Engineer: The helix-turn-helix domain protein from Mucisphaera calidilacus has a helical surface that mixes greasy side chains with charged ones. A binder has to cover the former without leaving the latter short of water or polar partners. Our candidate is an 80-residue minibinder.

Target: MSLAQWASGVTMSAADGRERFPVPRQIVTELDLNEFLAVAEDLTTRRHLNANLRRYLSTISILIVEYQQREGYLSKHTATGVEALKLLKQSNHLTQQDLAEILQTSRSNVGRILTQKGRITADHARRLADHFQLRADLFLE

Starting binder: SASEEARRIFRQARQMLRAASSGEMPSEYGELGLGILPALSAWAIVSEDDEEEAERLLEEARRLLQRGKTLAAQVLAQRR

In silico complex, binder last:
């Protein structure tokens, strides 16, 4: 790929000819995000995507998700450590038993934690951080 | 049509991001908007090949949008 292609975009075959799209890159700023969101909106609303456009859309979607995760979706916007734990349980399709194994505690204690009748200890927070590769302070009040 | 609905939901999600970025709405509103977009992208990728998965993905986008509408109503009610 030439330097000019990196600077000005990537040409891809589409159903009705050749089209130019931004070179996939890490999304760092809101301007980067807005650029790739506009492309994703266009592609998502088309009636048909050939294989090249499907792969391109998949690639930029992964980059958008990476931005969301890096911007601390779980760390900046959960009101409590229990809310962060609930989001992780839901998003990873985990059972209470799965969490009990991660936390090295009983399933009933997990139930108490999730209903805010028990607390997340420092040891629990460390185990969650190690398992999910997050900061332990996300789970502490 | 499903394509017209997906376009509307995508535009609403982008508006949610803009409102959060400008400070008019809390950042949680923008996070819901940002969560809708991968679901719609996946929907577009599978929609001709797997109608069951496409329906599931579009329904997920609808649920996130509804959660956004609920949050917006709570925020606006508290500003009175």

Analyst: Every structure and outcome here is computed, and none is measured. The starting binder has no reliably modelled position on the target.

Engineer: What does S21A do in the binder's first helix?

Analyst: It is inferior by the score. A hydroxyl is removed, but neither version docks convincingly, so contacts cannot say why.

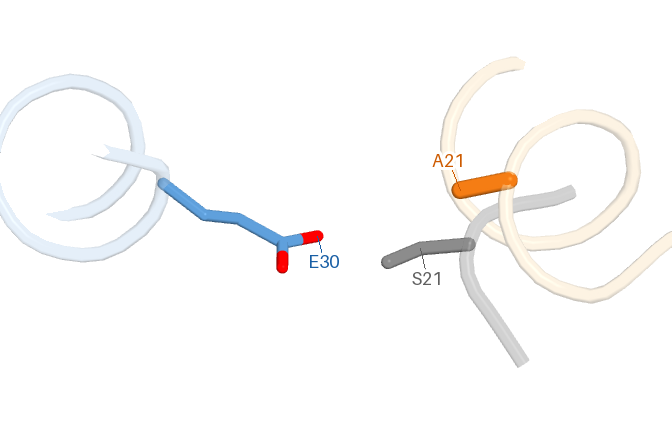
S21A near target E30, with the old side chain gray, the new one orange and target residues blue. Each close-up shows one of several predicted models, with close polar atoms joined by dashes; only those that persist from model to model count as bonds in the text.

Engineer: And L37Y/L40S, in the second helix?

Analyst: Predicted affinity falls. Two leucines give way to an aromatic ring and a small polar group, and the placement stays uncertain.

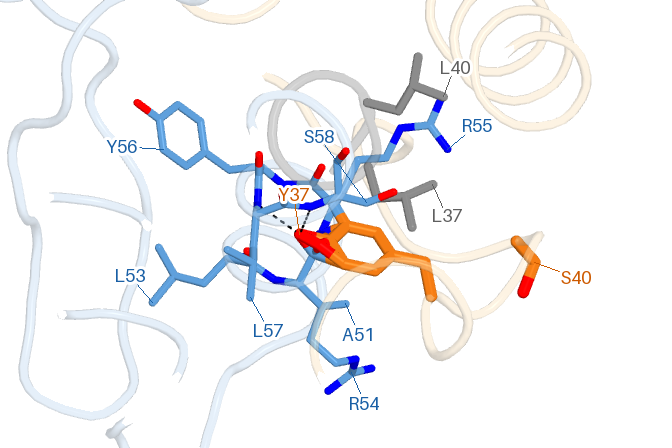
L37Y/L40S near target R54, Y56 and L57, with the old binder overlaid on the new pose.

Engineer: What about E28N/L40Y in that helix?

Analyst: This design is also inferior by the score, with no dependable interface to interpret. We keep the starting sequence.

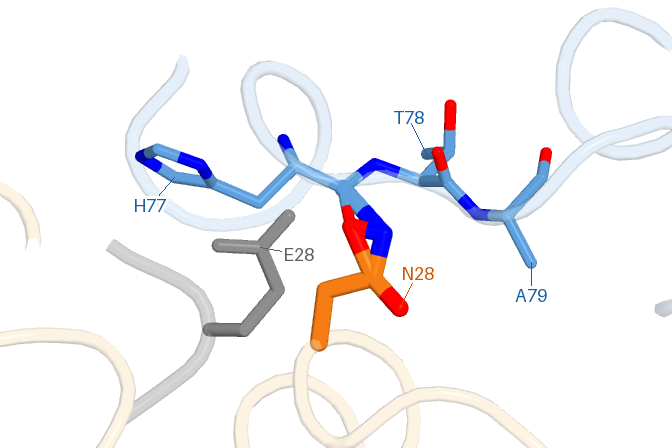
E28N near target H77, T78 and A79.

Engineer: How does P38I/E48Q fare, in the second helix and the following loop?

Analyst: Predicted affinity rises sharply, and this becomes the working design. A credible pose appears, with binder I38 against target V65 and E83. Binder Q48 lies against target H48 and L49, hydrogen-bonding to the L49 backbone. Removing proline may steady the helix, and glutamine adds a hydrogen-bond donor, but their contributions cannot be separated.

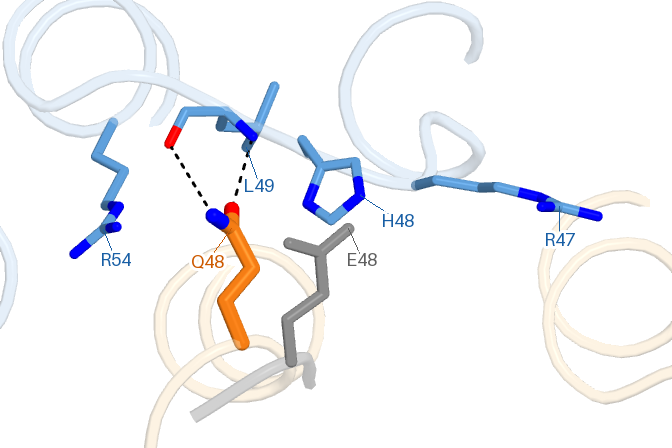
E48Q near target R47, H48, L49 and R54, with the old binder overlaid on the new pose.

Engineer: What comes of R11N/E53D, in the first and third helices?

Analyst: The pair is far inferior by the score. Binder R11's salt bridge to target E41 becomes a hydrogen bond, and position 53 loses its light touch on target Q90. Binder I45 gains a backbone hydrogen bond to target R54. Shorter reach may hurt, though either replacement could be responsible.

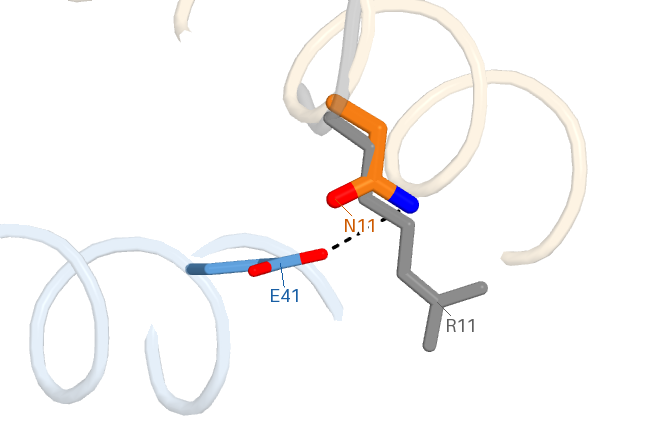
R11N beside target E41.

Engineer: And R7A/E31K, in the first and second helices?

Analyst: Predicted affinity falls steeply, and the pose becomes unreliable. Binder R7 rests on target T45, while binder E31 lies against target L74 and hydrogen-bonds to S75. Truncating one and reversing the other's charge plausibly disturbs both patches.

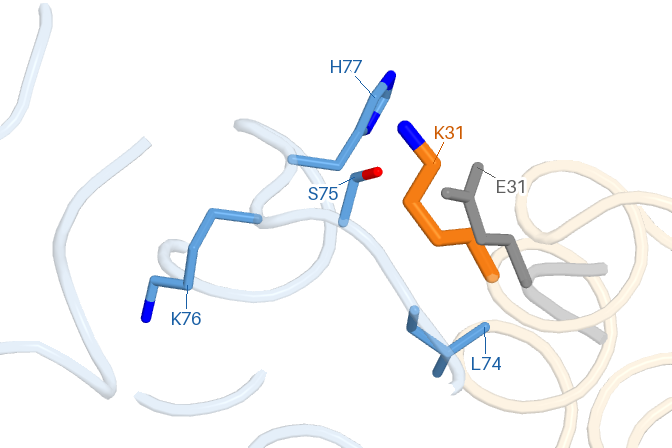
E31K near target L74, S75, K76 and H77.

Engineer: What happens with R7I/L17I in the first helix?

Analyst: It is much inferior by the score, again without a clear docking position. The working design has binder R7 on target T45 and a hydrogen bond from the binder L17 backbone to target Y73. Isoleucine branches close to the backbone and may fit poorly at either place.

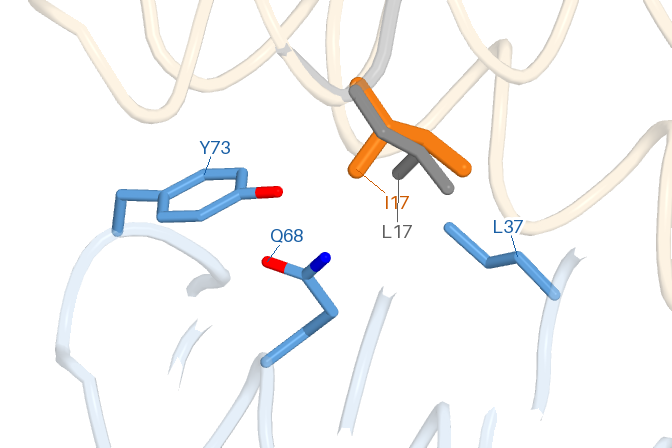
L17I near target L37, Q68 and Y73, overlaid on the earlier pose.

Engineer: How about R18Y/I38K/L40Q, across the first two helices?

Analyst: A large fall in predicted affinity follows, and no trustworthy pose remains. Binder R18 and L40 only graze target N34 and T44 respectively, whereas I38 sits against target V65 and E83. This design cannot tell us which replacement does the damage.

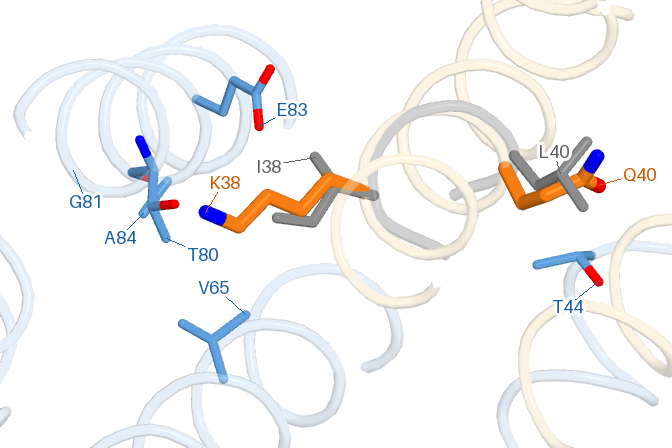
I38K/L40Q near target T44, V65 and E83, overlaid on the earlier pose.

Engineer: What does Q48H do in the loop?

Analyst: Predicted affinity falls. The binder's histidine still meets target H48, but leaves L49 and hydrogen-bonds to the target R47 backbone instead. Binder S21 gains a hydrogen bond to target Y73. I infer that flexible glutamine suits this target loop better than a ring.

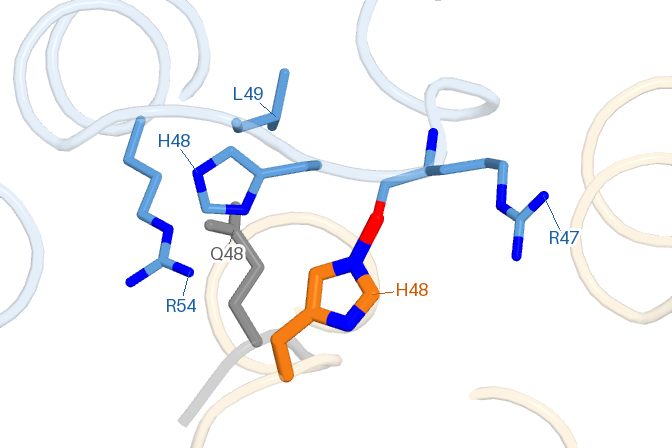
Q48H near target R47, H48 and L49.

Engineer: And L40A/A42L in the second helix?

Analyst: By the score it is far inferior, and the docking turns uncertain. Beforehand, binder L40 skims target T44, and A42 skims target L87 and Q90. Such light contacts explain little, though moving bulk around could upset the binder's own fold.

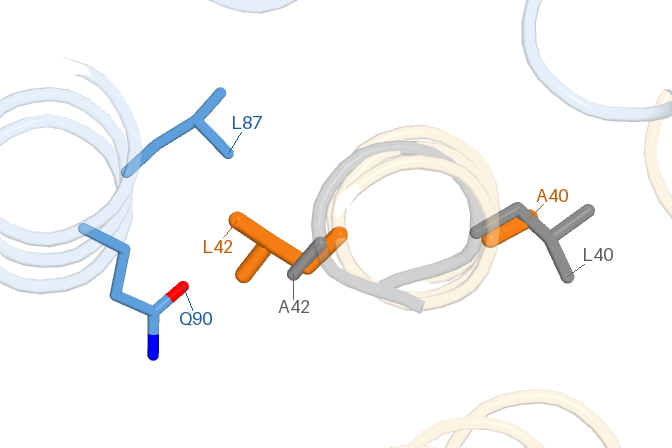
L40A/A42L near target L87 and Q90, overlaid on the earlier pose.

Engineer: What about F10S/L37V, in the first and second helices?

Analyst: Predicted affinity drops a long way, with no secure pose. Binder F10 covers target A40, E41 and T44, and binder L37 meets target I64. Shrinking both probably removes too much nonpolar surface.

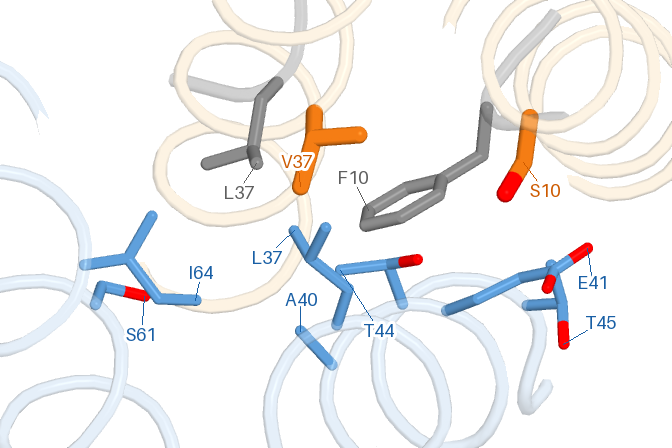
F10S/L37V near target A40, E41, T44 and I64.

Engineer: How does S41M fare in the second helix?

Analyst: It is superior by the score and becomes the working design. Binder S41 touches target L57 and hydrogen-bonds to S61. Methionine gives up that bond but fits against target A40, L57 and S61. Filling this largely nonpolar space seems worth more than the hydroxyl.

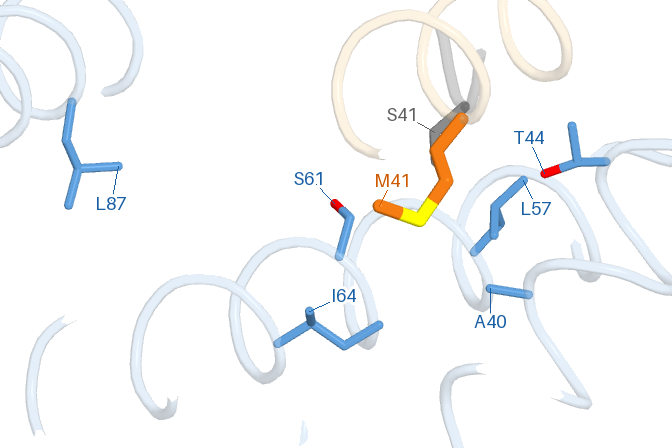
S41M among target A40, L57, S61 and I64.

Engineer: And A6V/E31Q, in the first and second helices?

Analyst: Predicted affinity rises, so both are carried forward. Binder V6 brushes target T44, where alanine has no lasting contact. Position 31 trades contact with target L74 for hydrogen bonds to Q68. The binder shifts, with its S27 now bonding to target S75 and its L34 moving from target L74 to L33 and Y67. Binder W43 and I45 lose contacts, so the gain may reflect the whole rearrangement.

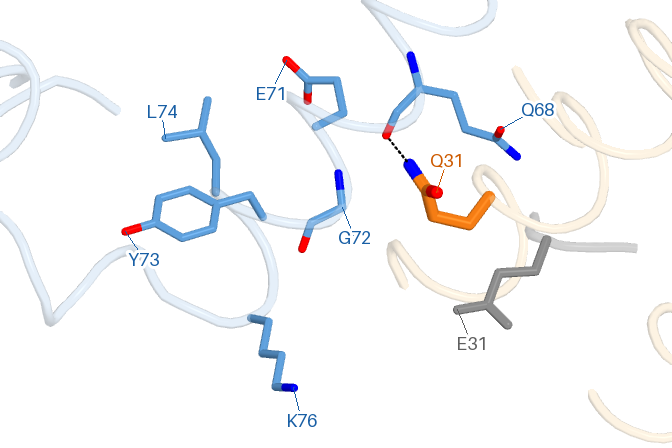
E31Q near target Q68, Y73 and L74.

Engineer: What follows from S27R/L34A/G35Q in the second helix?

Analyst: The trio is superior by the score and joins the working design. Binder R27 exchanges serine's bond to target S75 for one to the E71 backbone, and leans on Y73. Binder A34 leaves target L33 and Y67, keeps Q68, and meets Y73 and L74. Position 35 only grazes the target, first at Q68 and now at L74. The pose moves again, bringing binder L17 onto target Q68 and Y73, while binder Q31 and I38 lose Q68. Closer packing around the tyrosine may explain the gain, though no replacement is isolated.

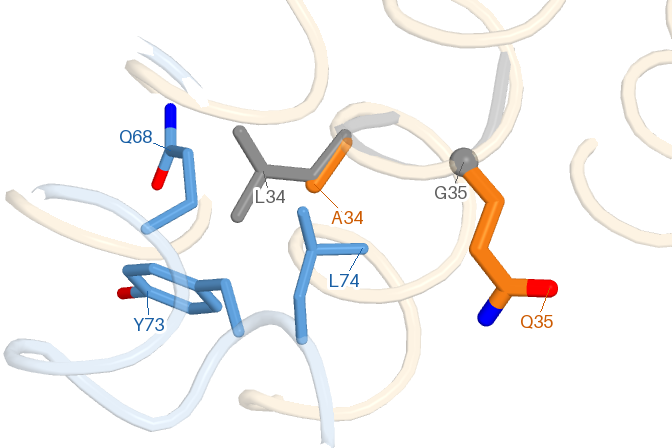
L34A/G35Q near target Q68, Y73 and L74, with the old binder overlaid on the new pose.

Engineer: What does I38K do by itself?

Analyst: Predicted affinity is about level, and isoleucine stays. Lysine keeps target V65, loses L74 and forms a salt bridge with E83. Binder Q35 settles against target L74, while M41 loses target L57. These exchanges may cancel out. Lysine is tolerated here, although the earlier design containing it has a different background.

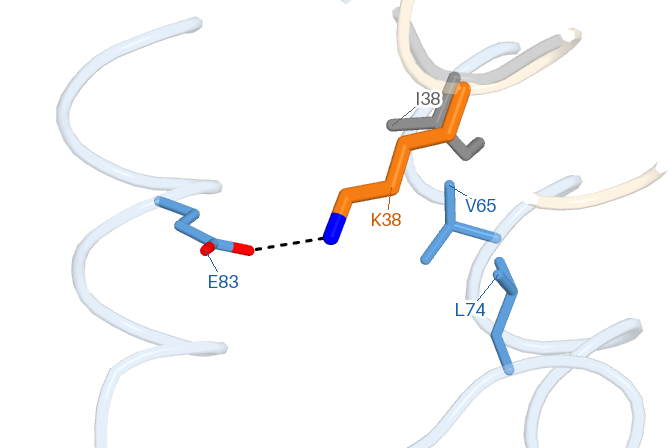
I38K near target V65, L74 and E83.

Engineer: And F10H in the first helix?

Analyst: It is inferior by the score. Histidine keeps target A40 and E41 and hydrogen-bonds to the target L37 backbone, but loses T44, which binder V6 picks up. As the earlier serine also suggests, this patch appears to prefer a large nonpolar ring.

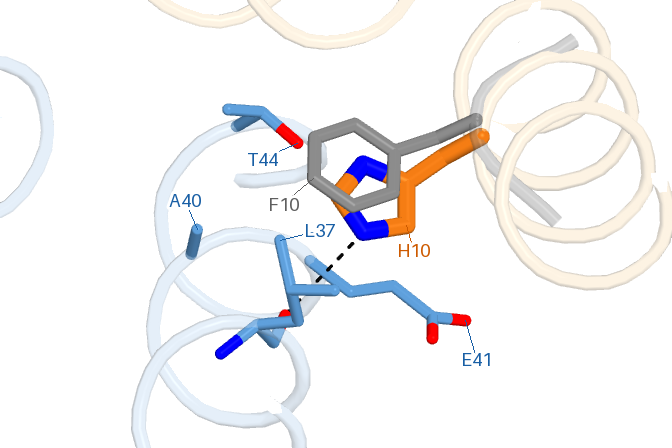
F10H near target L37, A40, E41 and T44.

Engineer: What about R11Q, next door?

Analyst: The score is essentially unchanged, so arginine stays. Glutamine still lies against target E41, with a hydrogen bond in place of the salt bridge. The charge therefore seems dispensable here. The earlier R11N/E53D loss could stem from asparagine's shortness, from E53D or from the different background.

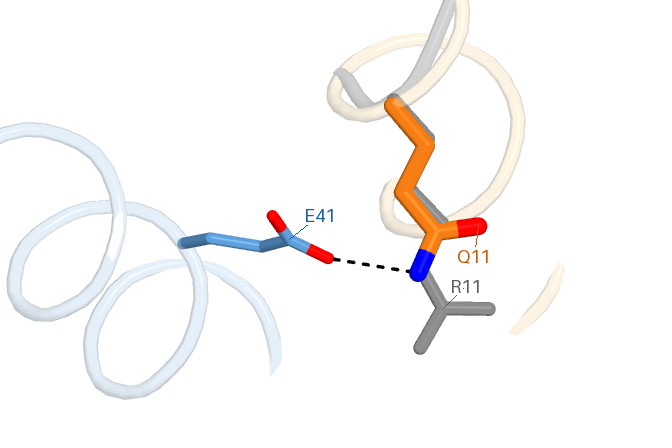
R11Q beside target E41.

Engineer: Which design is best overall?

Analyst: The one carrying A6V/S27R/E31Q/L34A/G35Q/P38I/S41M/E48Q. It is far superior to the start by the score, with a confidently modelled interface.

Final binder: SASEEVRRIFRQARQMLRAASSGEMPREYGQLGAQILIALMAWAIVSQDDEEEAERLLEEARRLLQRGKTLAAQVLAQRR

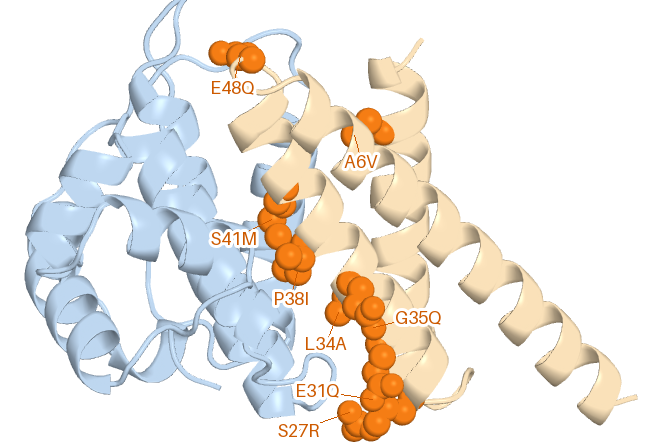
The final complex, with the target pale blue, the binder pale orange and side chains that differ from the start as orange spheres.

Engineer: What does this target want from a binder?

Analyst: The predictions favor a nonpolar center. Binder F10 supplies a ring over target A40, E41 and T44, and M41 a long, flexible side chain against target A40, L57, S61 and I64. Binder I45 covers target L57, S58 and L87, while position 38 reaches target V65 with either isoleucine or lysine. Binder L17, R27, Q31 and a small A34 gather around target Y73, though their individual worth is untested.

At the edges, they favor long polar side chains. Target E41 accepts arginine or glutamine at binder position 11 and also pairs with binder R14. Binder Q48 bonds to the target's H48–L49 loop, and binder D49 pairs with target R54.

They disfavor histidine at binder positions 10 and 48, and serine at 41. Proline at 38 and replacements of R7 or L40 also warrant caution, although that evidence comes only from combined changes.